# A helical minibinder against a Sphingomonadales N-acetyltransferase

The target is an N-acetyltransferase from Sphingomonadales, and the binder is a 63-residue miniprotein.

Target: MSAKARPDFTIAADSLDCPDVRALIDLHLARAPRSSPVRTIPALSAEQLAQSDLSFFTARLDGALAAIGALREINAAKGEIKSMRTADAYLGKGAGSAILSHLLGLARSRRYRWVGLETGRASAYLAAQRLYQKHGFRECPPYNDYPIDDFVMCMGLEIG

Starting binder: MSKLNTTKEQLDTAGRIVARLVDESDDLHADFMKEMKKNFPGITDDEADELYLVVMYLMENPE

A model of the two together, with the target as the first chain:
């Protein structure tokens, strides 16, 4: 909420081989739902993130890892935002938004007409929902081939 | 994440407060602390801070 300009993060594609990237993924897996009374969406492991249909990116400031995120191709016209993570030291500093903006730019360059994501329905996730709403995402029906838990909210964005 | 002795009701309320304040507040943390004390007069600073961190984590780690 500061009036200060957002740091100039360096966005780069990543192969998931860096120790700091793996540590961030592992930390997130270890934290979710053990410290919360509400259910959370299962997080992807590093092995799951290495799937060939994912384009994985890092945001770094002076070499330090600030955030990660991925864009999955559903089909030629549709993508999905996956695995958005922000390191504790960079919470509230715009790193997640920087990754998201990059992924949406990539989706446009790939000529996707629509991008989706999954998040939580619980009130603890309202800030995340509003962050995505600011980028134009709105709640939508489930779009993946697998069934999802009632506690999962799907959000979609028309682009193009 | 932290070892919270907080309730689901407190966490849900924290989530609603942050969601509203992110667009309205010039000092999100300070306004959050004030709102939590109003909603839960017995809440400690440490408990409210832990809830703030959890909600901020979920906002930026939504999956």
């Amino acid at each position: 909420m500061s009036a200060k300009a957002r740091p100039d993060f360096t966005i780069a594609a990543d192969s998931l081989d860096c120790p700091d990237v793996r540590a961030l993924i592992d930390l997130h897996l270890a934290r979710a739902p053990r410290s919360s009374p509400v259910r959370t969406i299962p997080a992807l492991s590093a092995e799951q993130l290495a799937q060939s249909d994912l384009s994985f990116f890092t945001a770094r400031l002076d070499g330090a890892l600030a955030a990660i995120g991925a864009l999955r191709e559903i089909n030629a016209a549709k993508g999905e935002i996956k695995s958005m993570r922000t390191a504790d030291a960079y919470l509230g500093k715009g790193a997640g938004s920087a990754i998201l903006s990059h992924l949406l730019g990539l989706a446009r360059s790939r000529r996707y007409r629509w991008v989706g994501l999954e998040t939580g329905r619980a009130s603890a996730y309202l800030a995340a929902q509003r962050l995505y709403q600011k980028h134009g995402f709105r709640e939508c029906p489930p779009y993946n081939d697998y069934p999802i838990d009632d506690f999962v909210m799907c959000m979609g964005l028309e682009i193009g | 994440m932290s070892k919270l002795n907080t309730t689901k009701e407190q966490l849900d309320t924290a989530g609603r407060i942050v969601a509203r304040l992110v667009d309205e507040s010039d000092d999100l943390h300070a306004d959050f602390m004030k709102e939590m004390k109003k909603n839960f007069p017995g809440i400690t600073d440490d408990e409210a801070d832990e809830l703030y961190l959890v909600v901020m984590y979920l906002m930026e780690n939504p999956e």

The binder's first helix lies against target P37, V38 and a helical stretch from S123 to R130. Its third helix meets that stretch through L58 and M59, while its tail, N61 to E63, reaches target R85, T119 and Y132.

All structures and binding effects here come from calculation rather than experiment. Each variant is compared with its parent, the best design up to that point.

## D12E

Binder D12 rests against target S123. With glutamate there, predicted binding is weaker. E12 still meets S123, but the binder moves, and its E60 and N61 lose hydrogen bonds to the target backbone. The longer side chain may be harder to accommodate.

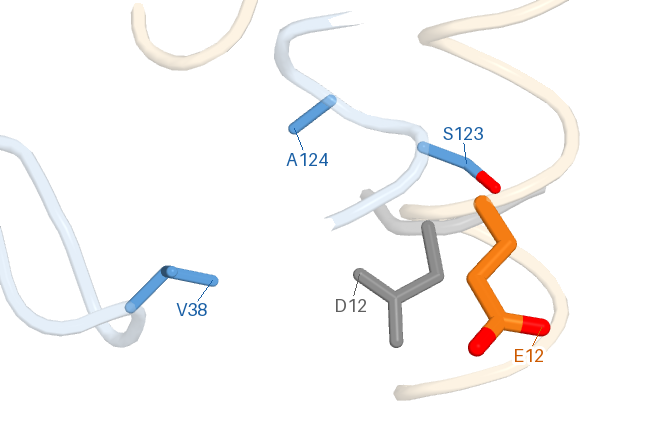
D12E near target S123, with the old side chain gray, the new one orange and target residues blue. Only one of the repeated predictions is pictured each time, with dashes for its possible hydrogen bonds; only those that persist from model to model count as bonds in the text.

## E63P

Binder E63 forms salt bridges with target K82 and R85 and hydrogen bonds with H28 and S83. Proline is predicted to boost binding, and this variant becomes the parent. P63 lies against target T119, G120 and Y125, while binder P62 gains a backbone hydrogen bond to target R85. A rigid, nonpolar ring probably seats the tail well enough to outweigh the lost charge pairs.

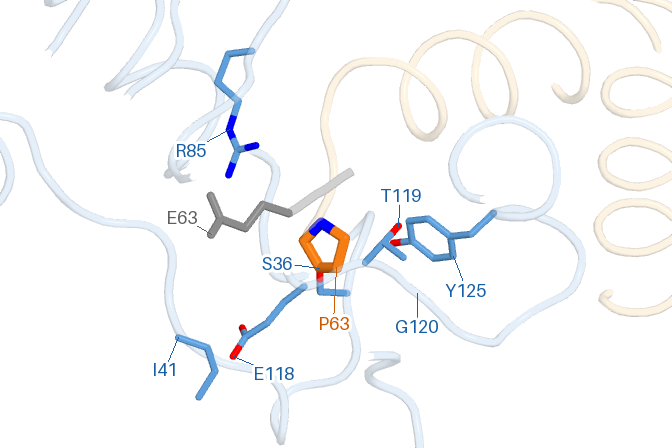
E63P with target R85, T119, G120 and Y125.

## R16K, E50Y, L58N and E60D

Binder R16 hydrogen-bonds to target S123, L58 contacts A124 and Y125, E60 bonds to T86 and G92, and E50 has no lasting partner. The variant ranks far lower, and no reliable complex emerges. A polar residue at 58 and a shorter reach at 60 are plausible causes, but neither is isolated.

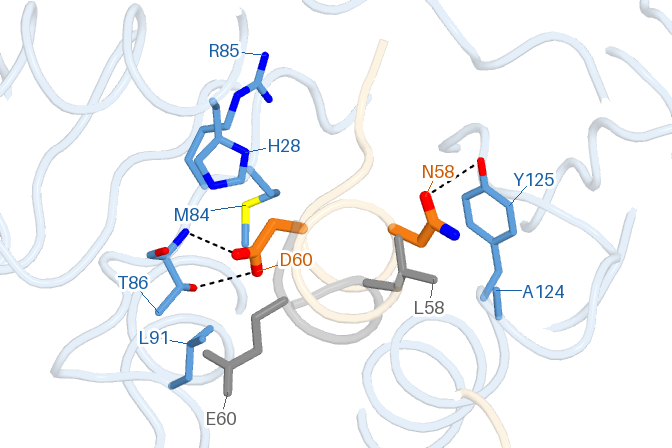
E60D and L58N with target T86, L91, A124 and Y125.

## E60F

Binder E60 lies along target L91 and hydrogen-bonds to T86 and the G92 backbone. Phenylalanine is predicted to diminish binding. It touches target T86, L91, G92 and L131 and bonds to T86 through its backbone, but the G92 bond is gone. Extra nonpolar contact apparently cannot make up for the carboxylate.

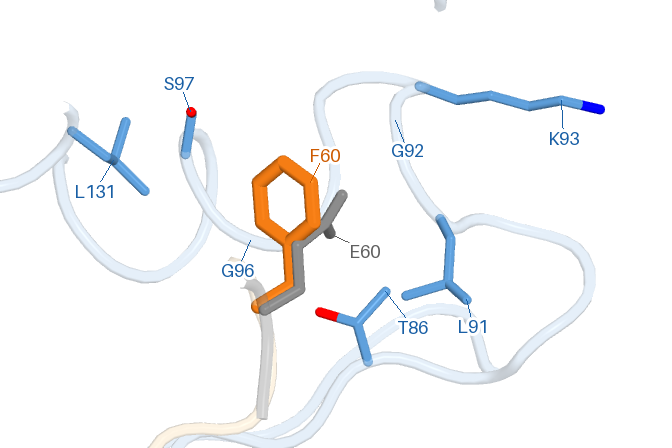
E60F with target T86, L91, G92 and L131.

## L11G

Binder L11 leans on target A124. The glycine variant is predicted to bind more weakly. The A124 contact disappears, as does that of binder R16 with target L126. Glycine may also loosen the first helix, so lost contact need not be the whole cause.

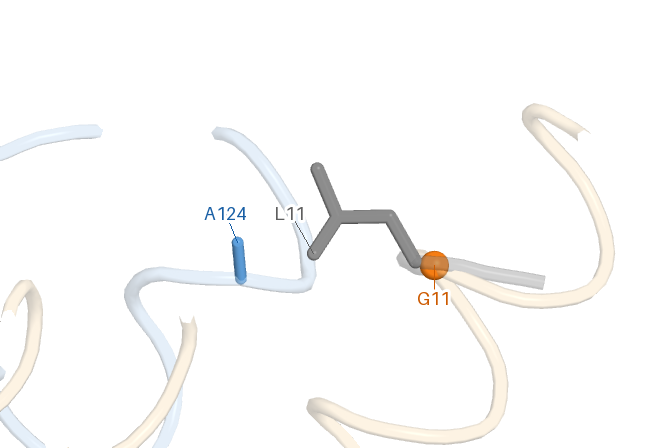
L11G beside target A124.

## L58I

Binder L58 sits against target A124 and Y125. Its isomer isoleucine ranks lower. Both contacts persist, and binder Y57 even gains one with target H28, so the contacts do not explain the result. Branching close to the backbone may suit this helical site poorly.

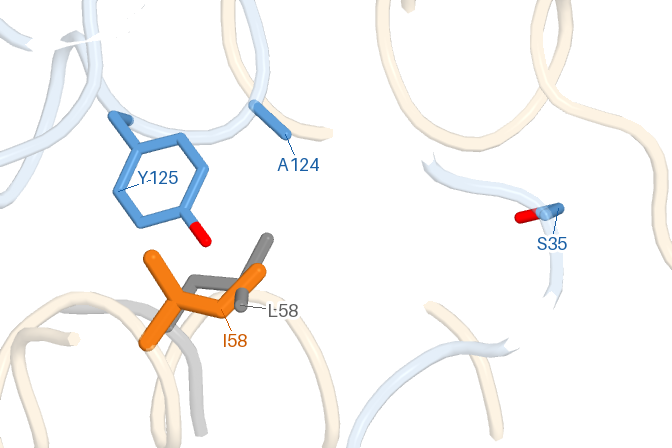
L58I with target A124 and Y125.

## R16V, E50W, N61Y and P63S

Binder R16 and N61 hydrogen-bond to target S123 and T86 respectively, P63 meets T119, G120 and Y125, and E50 is free. Predicted binding is weaker. The binder repositions, V16, W50 and Y61 only graze the target, and S63 moves to target A43 and S83. Loss of the tail's earlier seat may contribute.

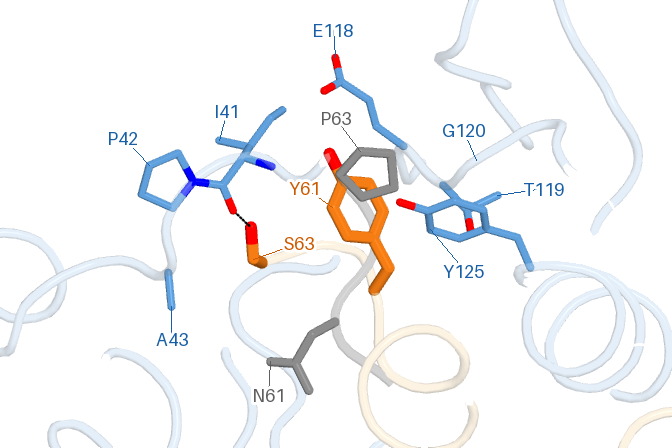
P63S and N61Y near target A43, T119 and Y125, with the old binder laid onto the new pose.

## D12H, E50Q, V54A and E60Y

Binder D12 touches target S123 and E60 bonds to T86 and G92, while E50 and V54 make no stable contact. This combination ranks lower. H12 stays by target S123, and Q50 and A54 remain unengaged. Y60 reaches target L131 but makes neither hydrogen bond, which echoes E60F without establishing the cause.

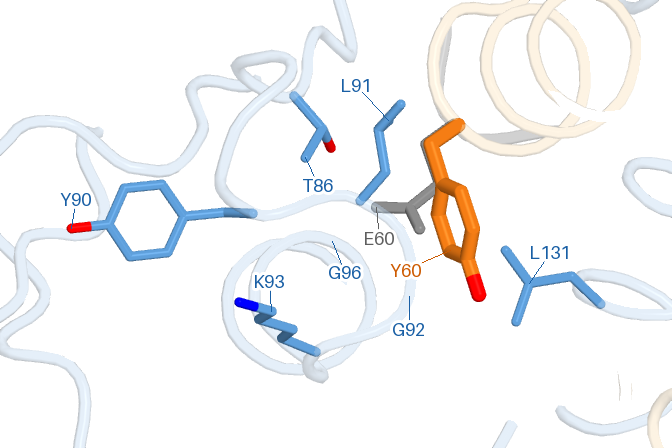
E60Y with target T86, L91, G92 and L131.

## L11V, D23S, L58N and P63M

Binder L11, L58 and P63 cover the target around A124 and Y125, and D23 pairs with target K134. Together the replacements are predicted to be very damaging. The model cannot place the binder with confidence, leaving their separate effects unknown.

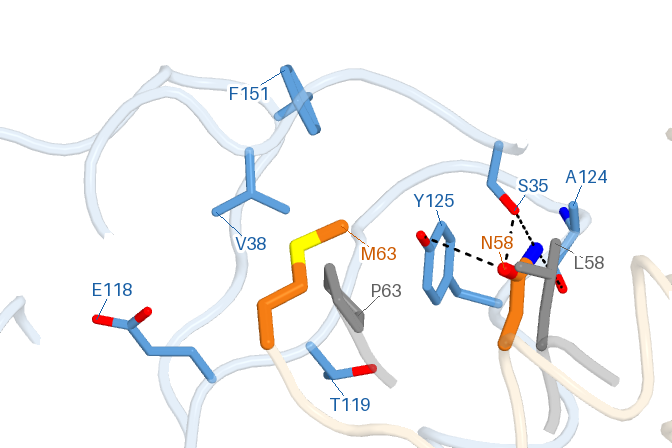
P63M and L58N with target T119, A124 and Y125.

## L11Y, A19V, L58F and M59I

Binder L11 touches target A124, A19 touches L126 and A127, L58 touches A124 and Y125, and M59 touches A127. Predicted binding is much stronger, and all four replacements pass into the new parent.

Y11 adds a hydrogen bond to the target A124 backbone, and F58 keeps leucine's partners. V19 spans target A127, R130 and L131 and bonds through its backbone to K134, while I59 covers A127, A128 and L131. Binder D12 now forms a salt bridge with target R130, although E60 loses its bond to T86. Fuller nonpolar coverage of the target helix is a likely reason, but no single replacement can be credited.

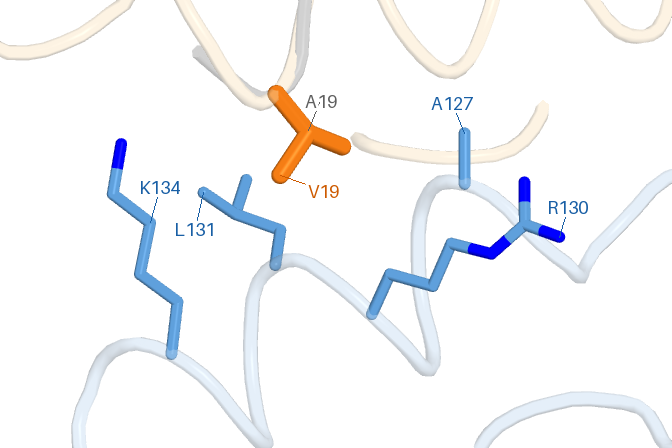
A19V with target A127, R130, L131 and K134, with the old binder laid onto the new pose.

## D23N, V55W, E60G and P62T

Binder D23 engages target K4, K134 and H135, V55 brushes A127, E60 bonds to G92, and P62 meets M84 and R85. The variant ranks far lower and has no dependable placement. Removing two charges, adding bulk and loosening the tail could each play a part.

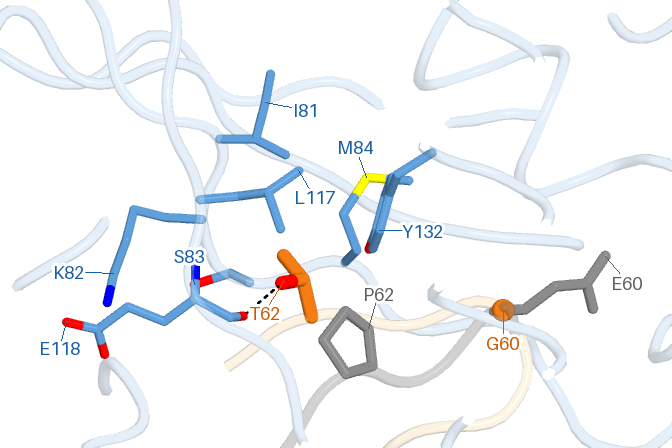
P62T and E60G with target S83, M84 and Y132.

## Y52L, I59M, E60D and P63I

Binder Y52 and E60 both bond to the target G92 backbone, I59 covers A127, A128 and L131, and P63 adjoins T119, G120, Y125 and F151. Predicted binding is much weaker, with the binder's position unresolved. Disturbing both partners of G92 at once may be costly.

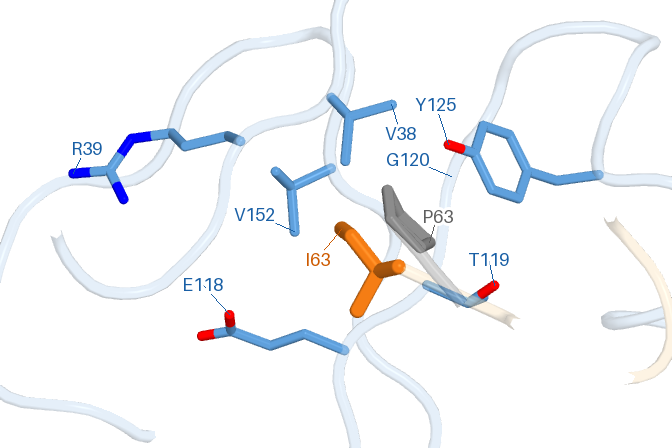
P63I with target T119, G120 and Y125.

## Y11R

Binder Y11 touches target A124 and bonds to its backbone. Arginine is predicted to be tolerated, ranking about level, and the parent is retained. R11 finds no lasting partner, and the salt bridge from binder D12 to target R130 lapses. The tyrosine's contacts therefore seem dispensable. Arginine favors helices, which may explain why it fares differently from glycine.

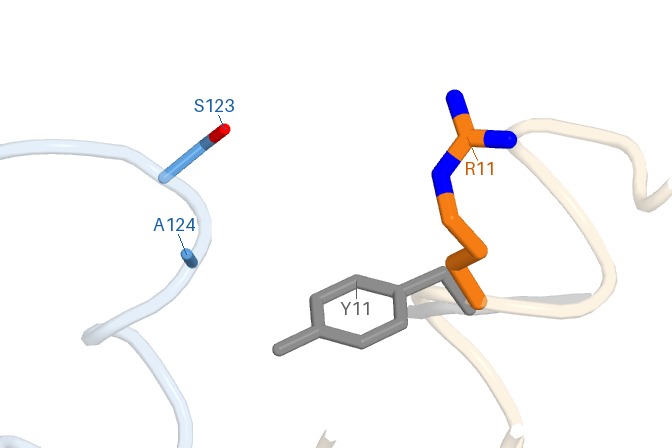
Y11R with target S123 and A124.

## D26L, Y57L, F58L and P62I

Binder D26 skims target A5, Y57 touches L91, F58 meets A124 and Y125, and P62 meets M84 and R85. The set is predicted to diminish binding sharply. In a changed orientation, I62 forms backbone bonds with target S83 and M84, L58 keeps its partners, and L26 and L57 contribute little contact. Binder D12, R16 and V19 lose contacts with target R130 or L131, suggesting that the tail's new grip comes at the first helix's expense.

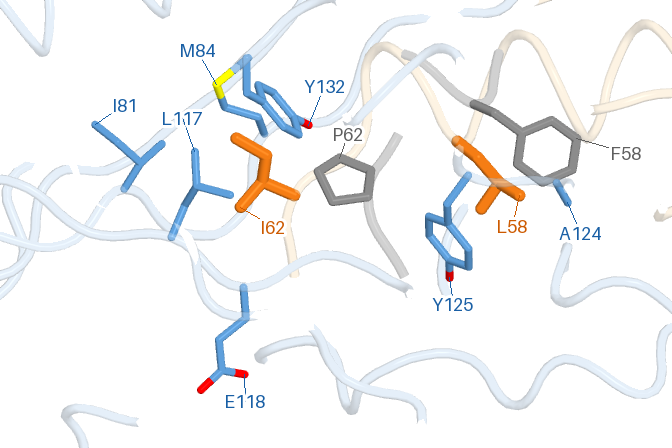
P62I and F58L with target M84, A124, Y125 and Y132.

## R16K, V19D, F58L and P63I

Binder R16 lies by the like-charged target R130, V19 covers A127, R130 and L131, and F58 and P63 both touch Y125. This variant is predicted to bind far more weakly, and no trustworthy arrangement is found. Burying aspartate against target L131 would be unfavorable, though the other replacements may matter too.

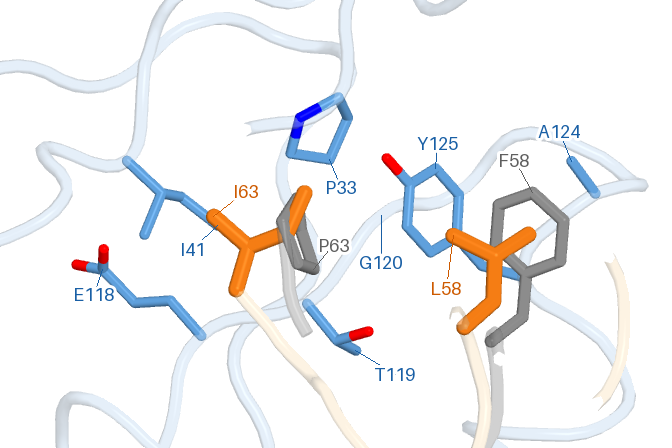
P63I and F58L with target T119, A124 and Y125.

## D12G

Binder D12 forms a salt bridge with target R130. With glycine, predicted binding is essentially unchanged, and the parent stays. The bridge disappears, while binder V22 gains contact with target L131. As Y11R also suggests, this charge pair probably adds little.

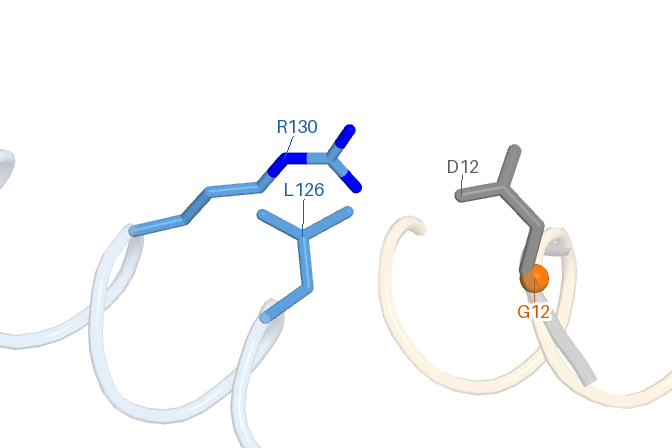
D12G with target L126 and R130.

## F58N

Binder F58 rests on target A124 and Y125. Asparagine is predicted to be damaging. It keeps both partners and even adds a hydrogen bond to the A124 backbone. That bond probably cannot repay the cost of burying a polar amide in place of a broad nonpolar ring.

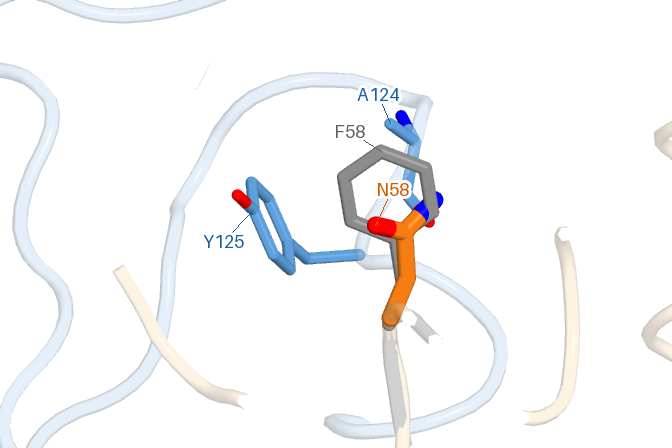
F58N with target A124 and Y125.

## R16E, V22W, D23W and P63H

Binder R16 adjoins target R130, V22 makes a backbone bond to R6, D23 engages K4, K134 and H135, and P63 meets T119, G120, Y125 and F151. The variant ranks far lower. E16 scarcely reaches target R130 despite their opposite charges. Both tryptophans touch target L131, but the polar bonds at 22 and 23 vanish, and H63 trades Y125 for P33, R39 and V152. The new contacts apparently fail to replace the old.

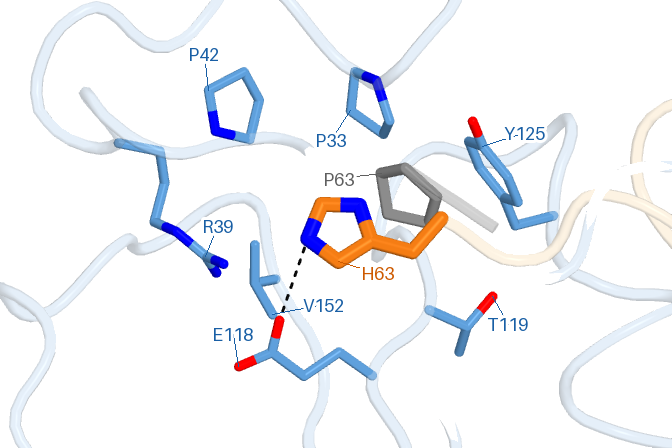
P63H with target P33, R39, T119 and V152.

## What the predictions favor

The best design carries L11Y, A19V, L58F, M59I and E63P. It ranks far above the start, and its interface is predicted with confidence.

Final binder: MSKLNTTKEQYDTAGRIVVRLVDESDDLHADFMKEMKKNFPGITDDEADELYLVVMYFIENPP

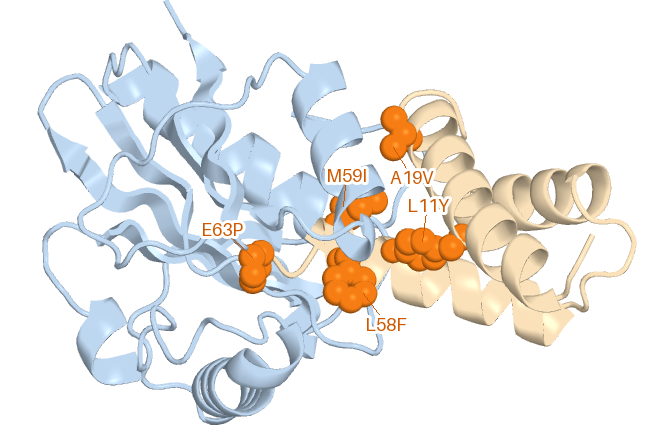
The final complex, with the target pale blue, the binder pale orange and side chains that differ from the start as orange spheres.

The predictions favor nonpolar coverage of the target helix from A124 to L131, supplied by binder V19, F58 and I59, although these were introduced together. Position 58 does best with a nonpolar side chain of suitable shape: asparagine ranks below phenylalanine, and isoleucine below leucine. At the tail, proline is preferred to glutamate at 63, against target T119, G120 and Y125. Glutamate at 60, bonding to the target G92 backbone, is preferred to an aromatic ring. Binder D23 and P62 also look worth keeping, though they were changed only in groups.

Binder positions 11 and 12 allow more freedom, accepting arginine and glycine respectively, but glycine at 11 and glutamate at 12 rank lower in earlier parents. The changes to avoid are those that put polar groups on the nonpolar patch, trade polar anchors for bulk, or unseat the proline tail.